Scientist: The site on this rhodanese domain-containing protein from Chytridiomycetes centres on a loop histidine, whose ring can both stack and hydrogen-bond. Our binder is an antibody Fv.

The target is: MPFSMTATPLGRFADHIKTLQPNVKEMTVSELDKRLCVDHIHGPPANLHILDVRETYEWNEDHIPFAHYTGRGNLERDIEGVVPDLYDDVVLYCAGGMRSIIAADSLQKMGYRNVYSLTGGIAAWKKASLPIVSNFKTFSEQVKDY

The starting Fv is: VH: EVKLLESGPGLVQPSQTLSLTCTVSGFSLTDYAVSWVRQPPGKGLEWIAAIYDSGSTSYNSALKSRLSINRDTSKSQVFLKMNSLQTEDTAIYFCTRRYGSYYLDYWGPGTMVTVSS VL: DIQMTQSPPSLSASLGDKVTITCQASQDIIVFLAWYQQKPGKAPRQLIRYASRLELGTPSRFSGSGSGRDFSFSISNVASEDIASYYCLQNFRGPTFGAGTKLEIK

Colleague: All structures and binding effects here are computed, and none are measured. Numbering is sequential along each chain, and residues without a VH or VL label are the target's. That histidine is His42.

Scientist: The first step combines VH Y102M, VL F32Y and VL G94L. VH Tyr102 grazes Ala128, VL Phe32 rests against His42, Phe66 and Pro131, and VL Gly94 brushes His40. Does this reduce predicted binding?

Colleague: No, it increases it, making this the running best. VL Tyr32 keeps the same partners, VH Met102 grazes Leu130, and VL Leu94 covers His40. VH Arg98 gains a hydrogen bond to the Asp39 backbone, and the VL Phe92 backbone gains one to His42. Leucine plausibly fills space glycine leaves empty, though no substitution is isolated.

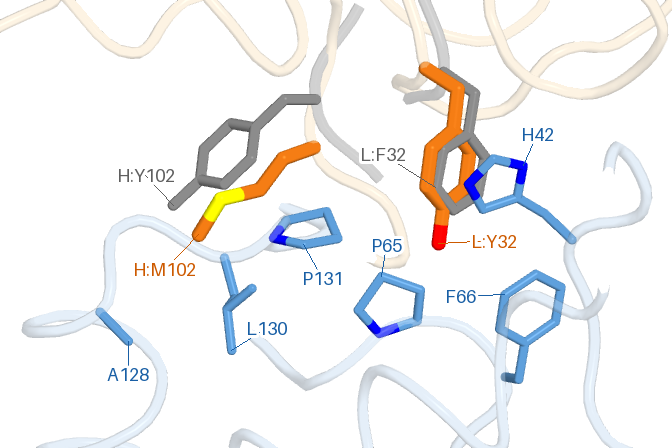
VL F32Y and VH Y102M near His42, Phe66, Leu130 and Pro131, with old side chains gray, new ones orange and target residues blue. Each close-up shows one of several predicted models, with close polar atoms joined by dashes; only those that persist from model to model count as bonds in the text.

Scientist: Take VH Y99K, VL Y32F and VL N91D. VH Tyr99 has no steady contact, VL Tyr32 meets His42, Phe66 and Pro131, and the VL Asn91 backbone bonds to His42. Would predicted binding be worse or better?

Colleague: Neither, so the running best stays. VL Phe32 and VL Asp91 preserve those contacts, and VH Lys99 makes none. VL Phe92 loses its backbone bonds to His42, while VL Arg49 gains a hydrogen bond to Ser129. The hydroxyl of VL Tyr32 looks dispensable.

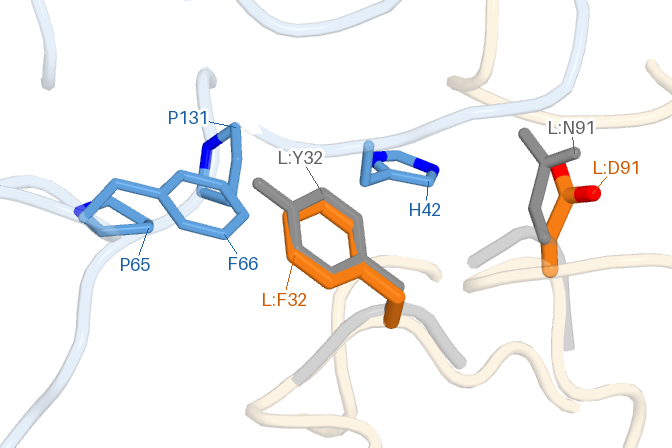
VL Y32F and VL N91D beside His42, Phe66 and Pro131.

Scientist: Now VL Y32F comes with VH R98H and VH D105E. VH Arg98 bonds to the Asp39 backbone, and VH Asp105 has no lasting contact. Does this retain, exceed or fall short of the running best's predicted binding?

Colleague: It retains it and is not carried forward. Neither new VH residue engages the target, VL Phe32 keeps its partners, and VL Pro95 replaces VL Leu94 against His40. The arginine's bond appears expendable here.

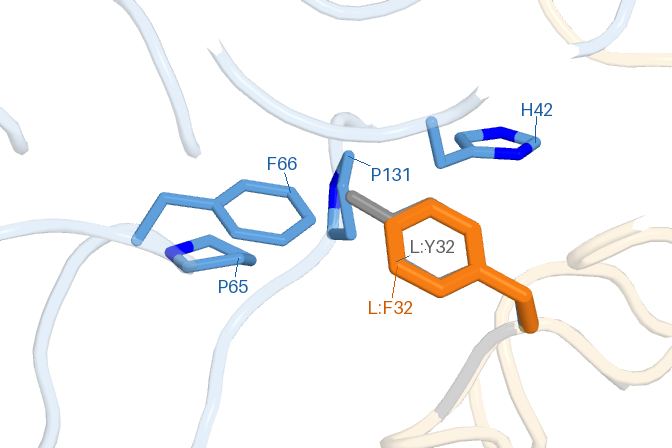
VL Y32F among His42, Phe66 and Pro131.

Scientist: VH Ser101 hydrogen-bonds to Asp33. VL Phe92 lies against His42 and Phe66, bonding to His42 through its backbone. Do VH S101N and VL F92N reduce predicted binding?

Colleague: Yes, sharply, and no reliable pose emerges. Asparagine may crowd the serine's space or fail to replace the phenylalanine's broad nonpolar face.

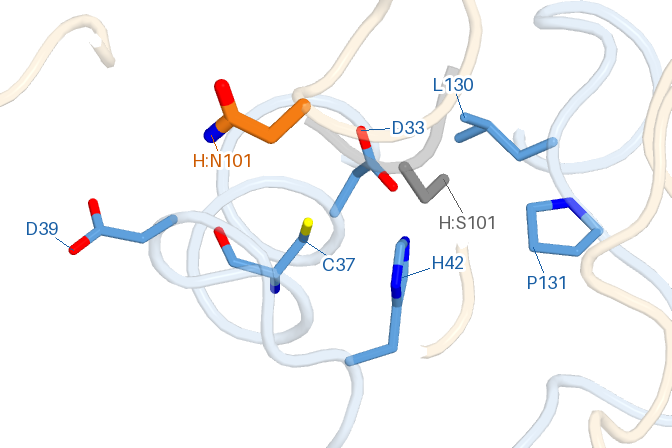
VH S101N near Asp33, Cys37 and His42, with the variant laid onto the earlier pose.

Scientist: Consider VH S54I, VH Y99H and VL R53W. VH Ser54 grazes Asp39, VH Tyr99 holds no contact, and VL Arg53 hydrogen-bonds to the Leu130 backbone. Worse or better in the model?

Colleague: Much worse. VH Ile54 still grazes Asp39, VH His99 stays unengaged, and VL Trp53 leans on Ser129 without the Leu130 bond. VH Arg98 trades its Asp39 bond for contact with His40, which VL Leu94 leaves. Losing those polar anchors may contribute.

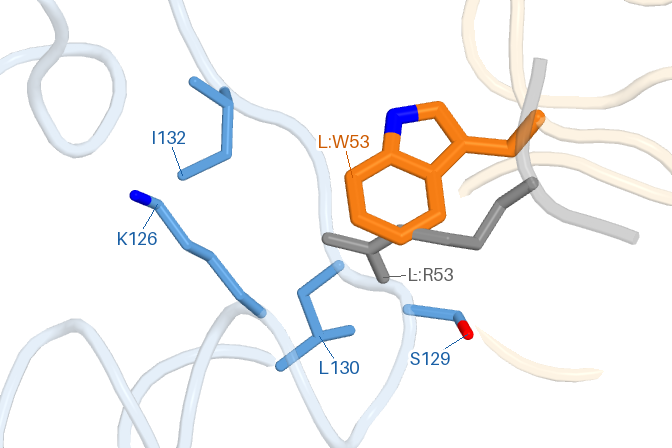
VL R53W beside Ser129 and Leu130.

Scientist: What about VL V31W, VL Y50D and VL R53Y? VL Val31 skims Pro131 and Ile132, VL Tyr50 covers Leu130 and Pro131, and VL Arg53 has its Leu130 bond. How does predicted binding compare with the running best?

Colleague: It falls far short, with no trustworthy placement. Aspartate likely makes a poor cover for nonpolar Leu130 and Pro131, and the added rings may crowd that loop.

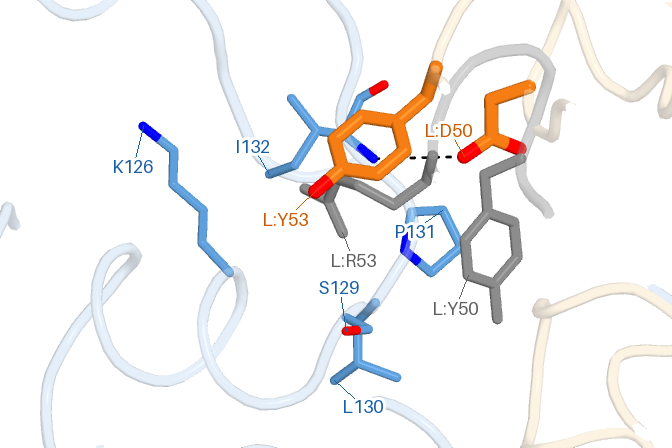
VL R53Y and VL Y50D near Ser129, Leu130 and Pro131.

Scientist: VL Y32L and VL Y50W change both tyrosines on Pro131, the first also touching His42 and Phe66, the second Leu130. Does that reduce predicted binding?

Colleague: Yes, greatly, and the pose is unresolved. Both replacements are hydrophobic, so shape probably matters: leucine lacks a flat ring, and tryptophan may be too wide.

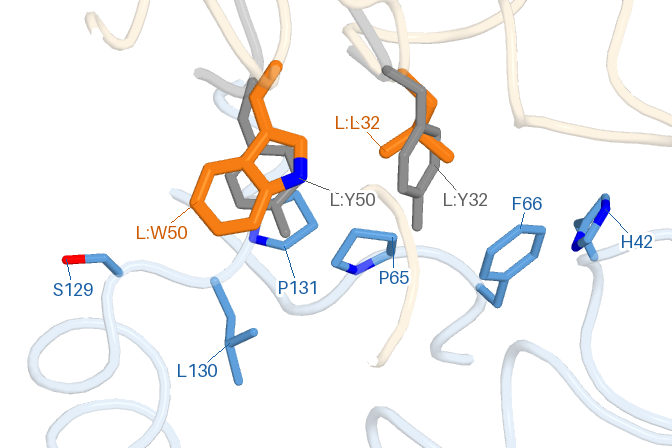
VL Y50W and VL Y32L around His42, Phe66, Leu130 and Pro131.

Scientist: Suppose we make VH Y52F, VH S56T and VL Y32G. VH Tyr52 lies against Asp39 and His40, VH Ser56 hydrogen-bonds to Asp39, and VL Tyr32 spans His42, Phe66 and Pro131. Would the prediction be worse or better?

Colleague: Far worse, without a dependable pose. Glycine removes an entire ring from the centre of the interface, making it the likelier cause, though the milder VH substitutions are not cleared.

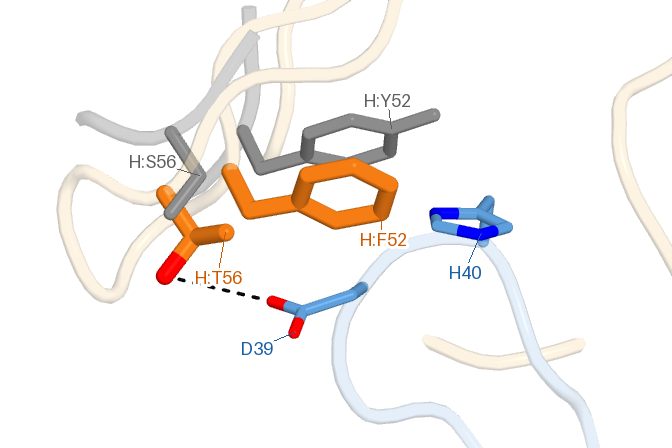
VH Y52F and VH S56T beside Asp39 and His40.

Scientist: Pair VL V31F with VL R53W, replacing the light touch on Pro131 and Ile132 and the bond to Leu130. Does predicted binding match, exceed or fall short of the running best?

Colleague: It falls well short. VL Phe31 reaches Pro65, Pro131, Ile132 and Val133, and VL Trp53 meets Ser129 and Leu130. But the Leu130 bond disappears, VL Tyr32 leaves Pro131, and VH Arg98 shifts from Asp39 to His40. The added bulk seems to displace useful contacts, and both VL R53W variants fare badly.

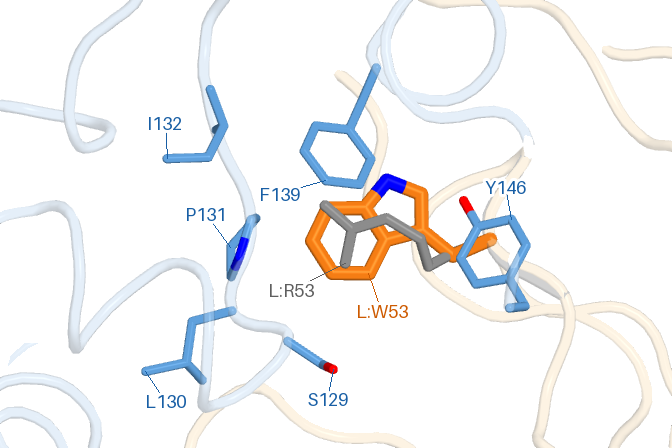
VL R53W near Ser129, Leu130 and Pro131, with the old binder laid onto the new pose.

Scientist: Next are VH Y52F, at the ring against Asp39 and His40, and VL Y32H, at the ring against His42, Phe66 and Pro131. Do they reduce predicted binding?

Colleague: Yes, they reduce it. VH Phe52 keeps its partners, but VL His32 misses Phe66. His40 loses VL Leu94 while gaining VH Trp47, VH Ser58 and VH Arg98. A smaller, more polar ring may span the patch less well, though the missing VH hydroxyl could also matter.

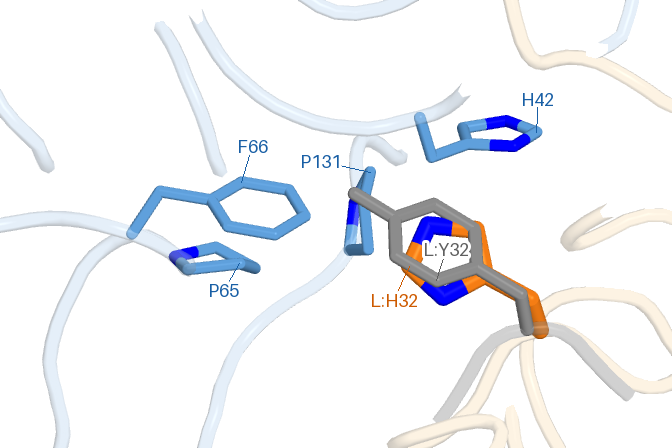
VL Y32H among His42, Phe66 and Pro131.

Scientist: VH Ser54 brushes Asp39, VH Gly100 brushes Asp33, and VL Tyr32 sits in its usual patch. Would VH S54Y, VH G100P and VL Y32D make modelled binding worse or better?

Colleague: Much worse, and the model cannot place the Fv with confidence. Burying aspartate against Phe66 and Pro131 is probably costly, and proline may distort the VH loop.

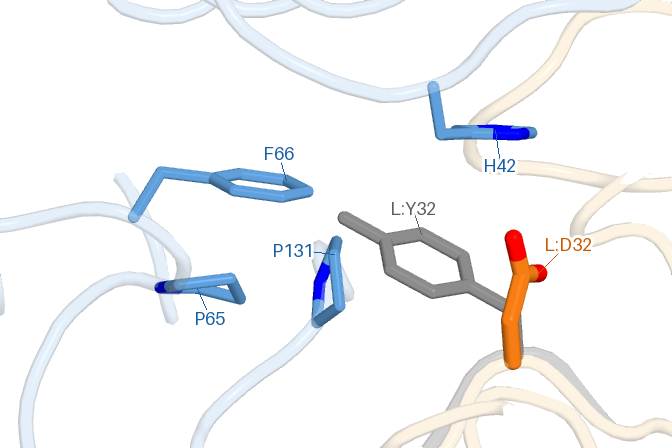
VL Y32D near His42, Phe66 and Pro131, with the variant laid onto the earlier pose.

Scientist: VL Y32E changes that same tyrosine, and VL R49D changes a framework arginine that skims Ser129. Where does predicted binding stand against the running best?

Colleague: Far short of it, with an uncertain pose. Despite its longer reach, glutamate likely shares aspartate's mismatch with this largely nonpolar patch. The charge reversal may add to the loss.

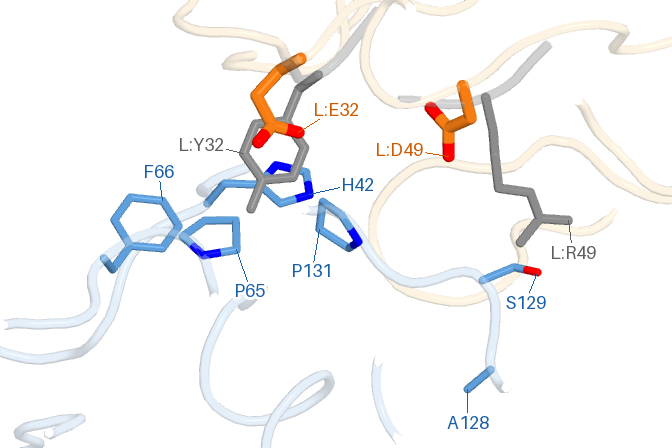
VL Y32E and VL R49D near Phe66, Ser129 and Pro131, with the variant laid onto the earlier pose.

Scientist: VH Ser58 only brushes His40, and VL Arg53 bonds to the Leu130 backbone. Do VH S58Y and VL R53Q reduce predicted binding?

Colleague: No, they increase it, and this becomes the running best. VH Tyr58 lies against Asp39 and His40 and hydrogen-bonds to Asp39, while VH Ser56 loses its bond there. VL Gln53 preserves the Leu130 bond, which apparently needs no positive charge. The tyrosine's added surface may explain the gain, but it is not tested alone.

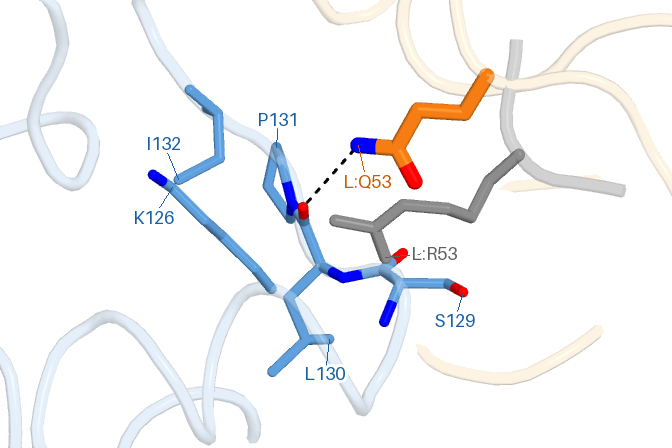
VL R53Q beside Ser129 and Leu130.

Scientist: The VL Asn91 backbone bonds to His42, while VL Arg93 rests on Ile41 and bonds to the His42 backbone. With VL N91S and VL R93Q, is predicted binding worse or better?

Colleague: Worse. VL Ser91 keeps its bond, but VL Gln93 merely grazes His40. VH Arg98 loses its Asp39 bond, and VL Phe92 its backbone pairing with His42. Glutamine may be too short to do the arginine's work.

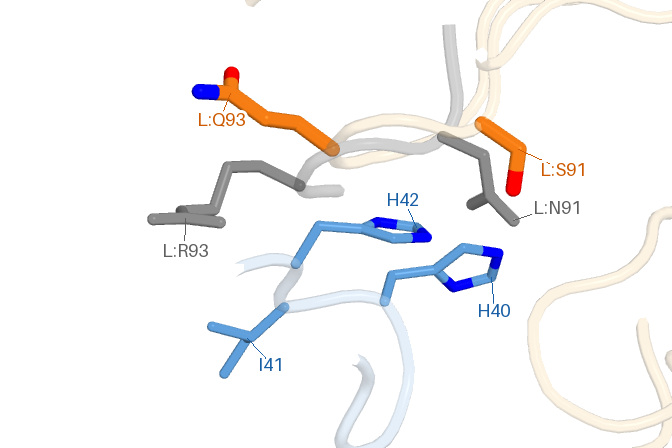
VL N91S and VL R93Q along His40, Ile41 and His42.

Scientist: Now VL R93Q, at the arginine on Ile41 and His42, joins VH G100N and VH Y103T, at positions lacking steady contacts. Does this retain, exceed or fall short of the running best's predicted binding?

Colleague: It falls short. The new VH residues remain unengaged, and VL Gln93 again just brushes His40. VL Pro95 gains His40, but VH Arg98 loses its Asp39 bond and VH Ser101 leaves Cys37. The repeated loss points toward VL R93Q.

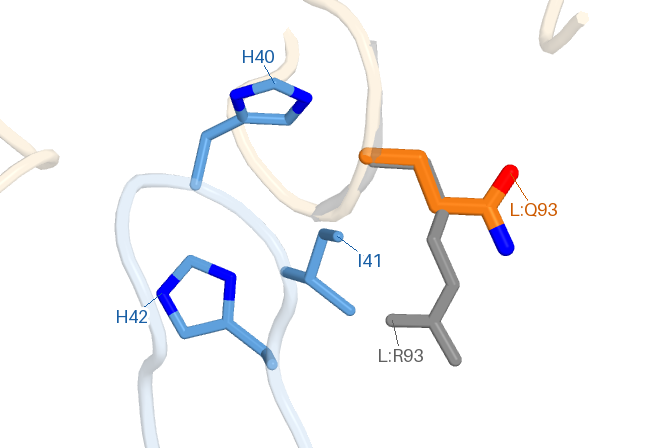
VL R93Q beside His40, Ile41 and His42.

Scientist: VH Arg98 bonds to the Asp39 backbone and touches His40. VH Ser101 sits against Cys37, its backbone bonding to His42. Do VH R98Q and VH S101L reduce predicted binding?

Colleague: Yes, they do. VH Gln98 makes no steady contact, VH Leu101 only skims its neighbours, and VL Phe92 loses its backbone pairing with His42. Since VH R98H is tolerated in an earlier background, leucine's bulk is the likelier problem.

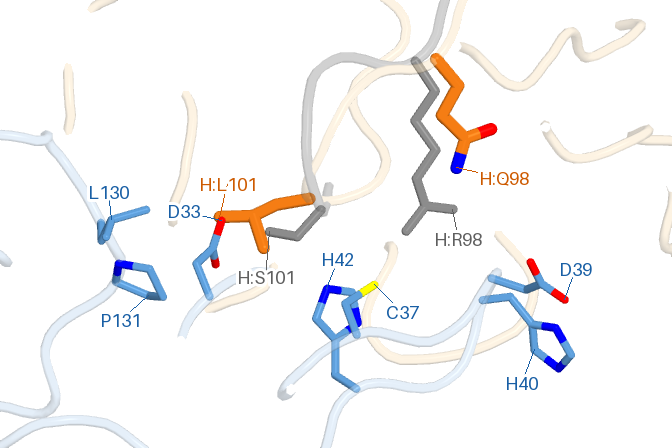
VH S101L and VH R98Q near Cys37, Asp39, His40 and His42.

Scientist: Which design is best overall?

Colleague: The one carrying VH S58Y, VH Y102M, VL F32Y, VL R53Q and VL G94L. It has a confident modelled interface and is predicted to bind far better than the start.

Its sequences are: VH: EVKLLESGPGLVQPSQTLSLTCTVSGFSLTDYAVSWVRQPPGKGLEWIAAIYDSGSTYYNSALKSRLSINRDTSKSQVFLKMNSLQTEDTAIYFCTRRYGSMYLDYWGPGTMVTVSS VL: DIQMTQSPPSLSASLGDKVTITCQASQDIIVYLAWYQQKPGKAPRQLIRYASQLELGTPSRFSGSGSGRDFSFSISNVASEDIASYYCLQNFRLPTFGAGTKLEIK

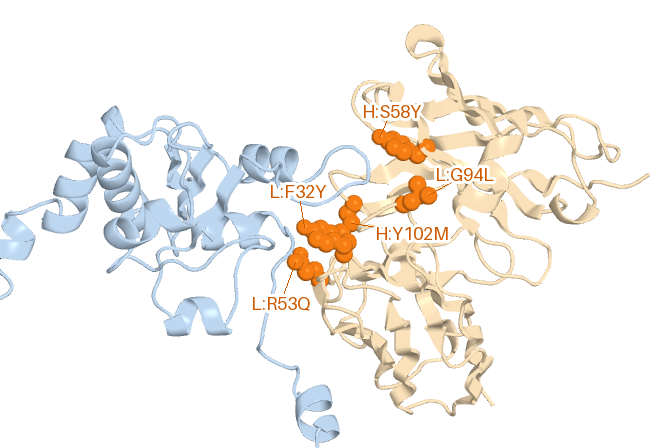
The final complex, with the target pale blue, the binder pale orange and side chains that differ from the start as orange spheres.

Scientist: What does this target want from a binder?

Colleague: The predictions favor aromatic cover around His42, Phe66, Leu130 and Pro131: tyrosine or phenylalanine at VL 32, phenylalanine at VL 92 and tyrosine at VL 50. His42 also takes hydrogen bonds from the binder's backbone, with VL Arg93 reaching along Ile41 to bond to the His42 backbone. Asp39 and His40 suit tyrosines at VH 52 and VH 58, with leucine at VL 94 against His40. The Leu130 backbone suits a flexible donor at VL 53, either glutamine or arginine.

Most of this is inferred from combined substitutions, but the predictions favor keeping VH 101 small and avoiding large rings at VL 31 and VL 53, a shorter side chain at VL 93, and acidic or ringless residues at VL 32.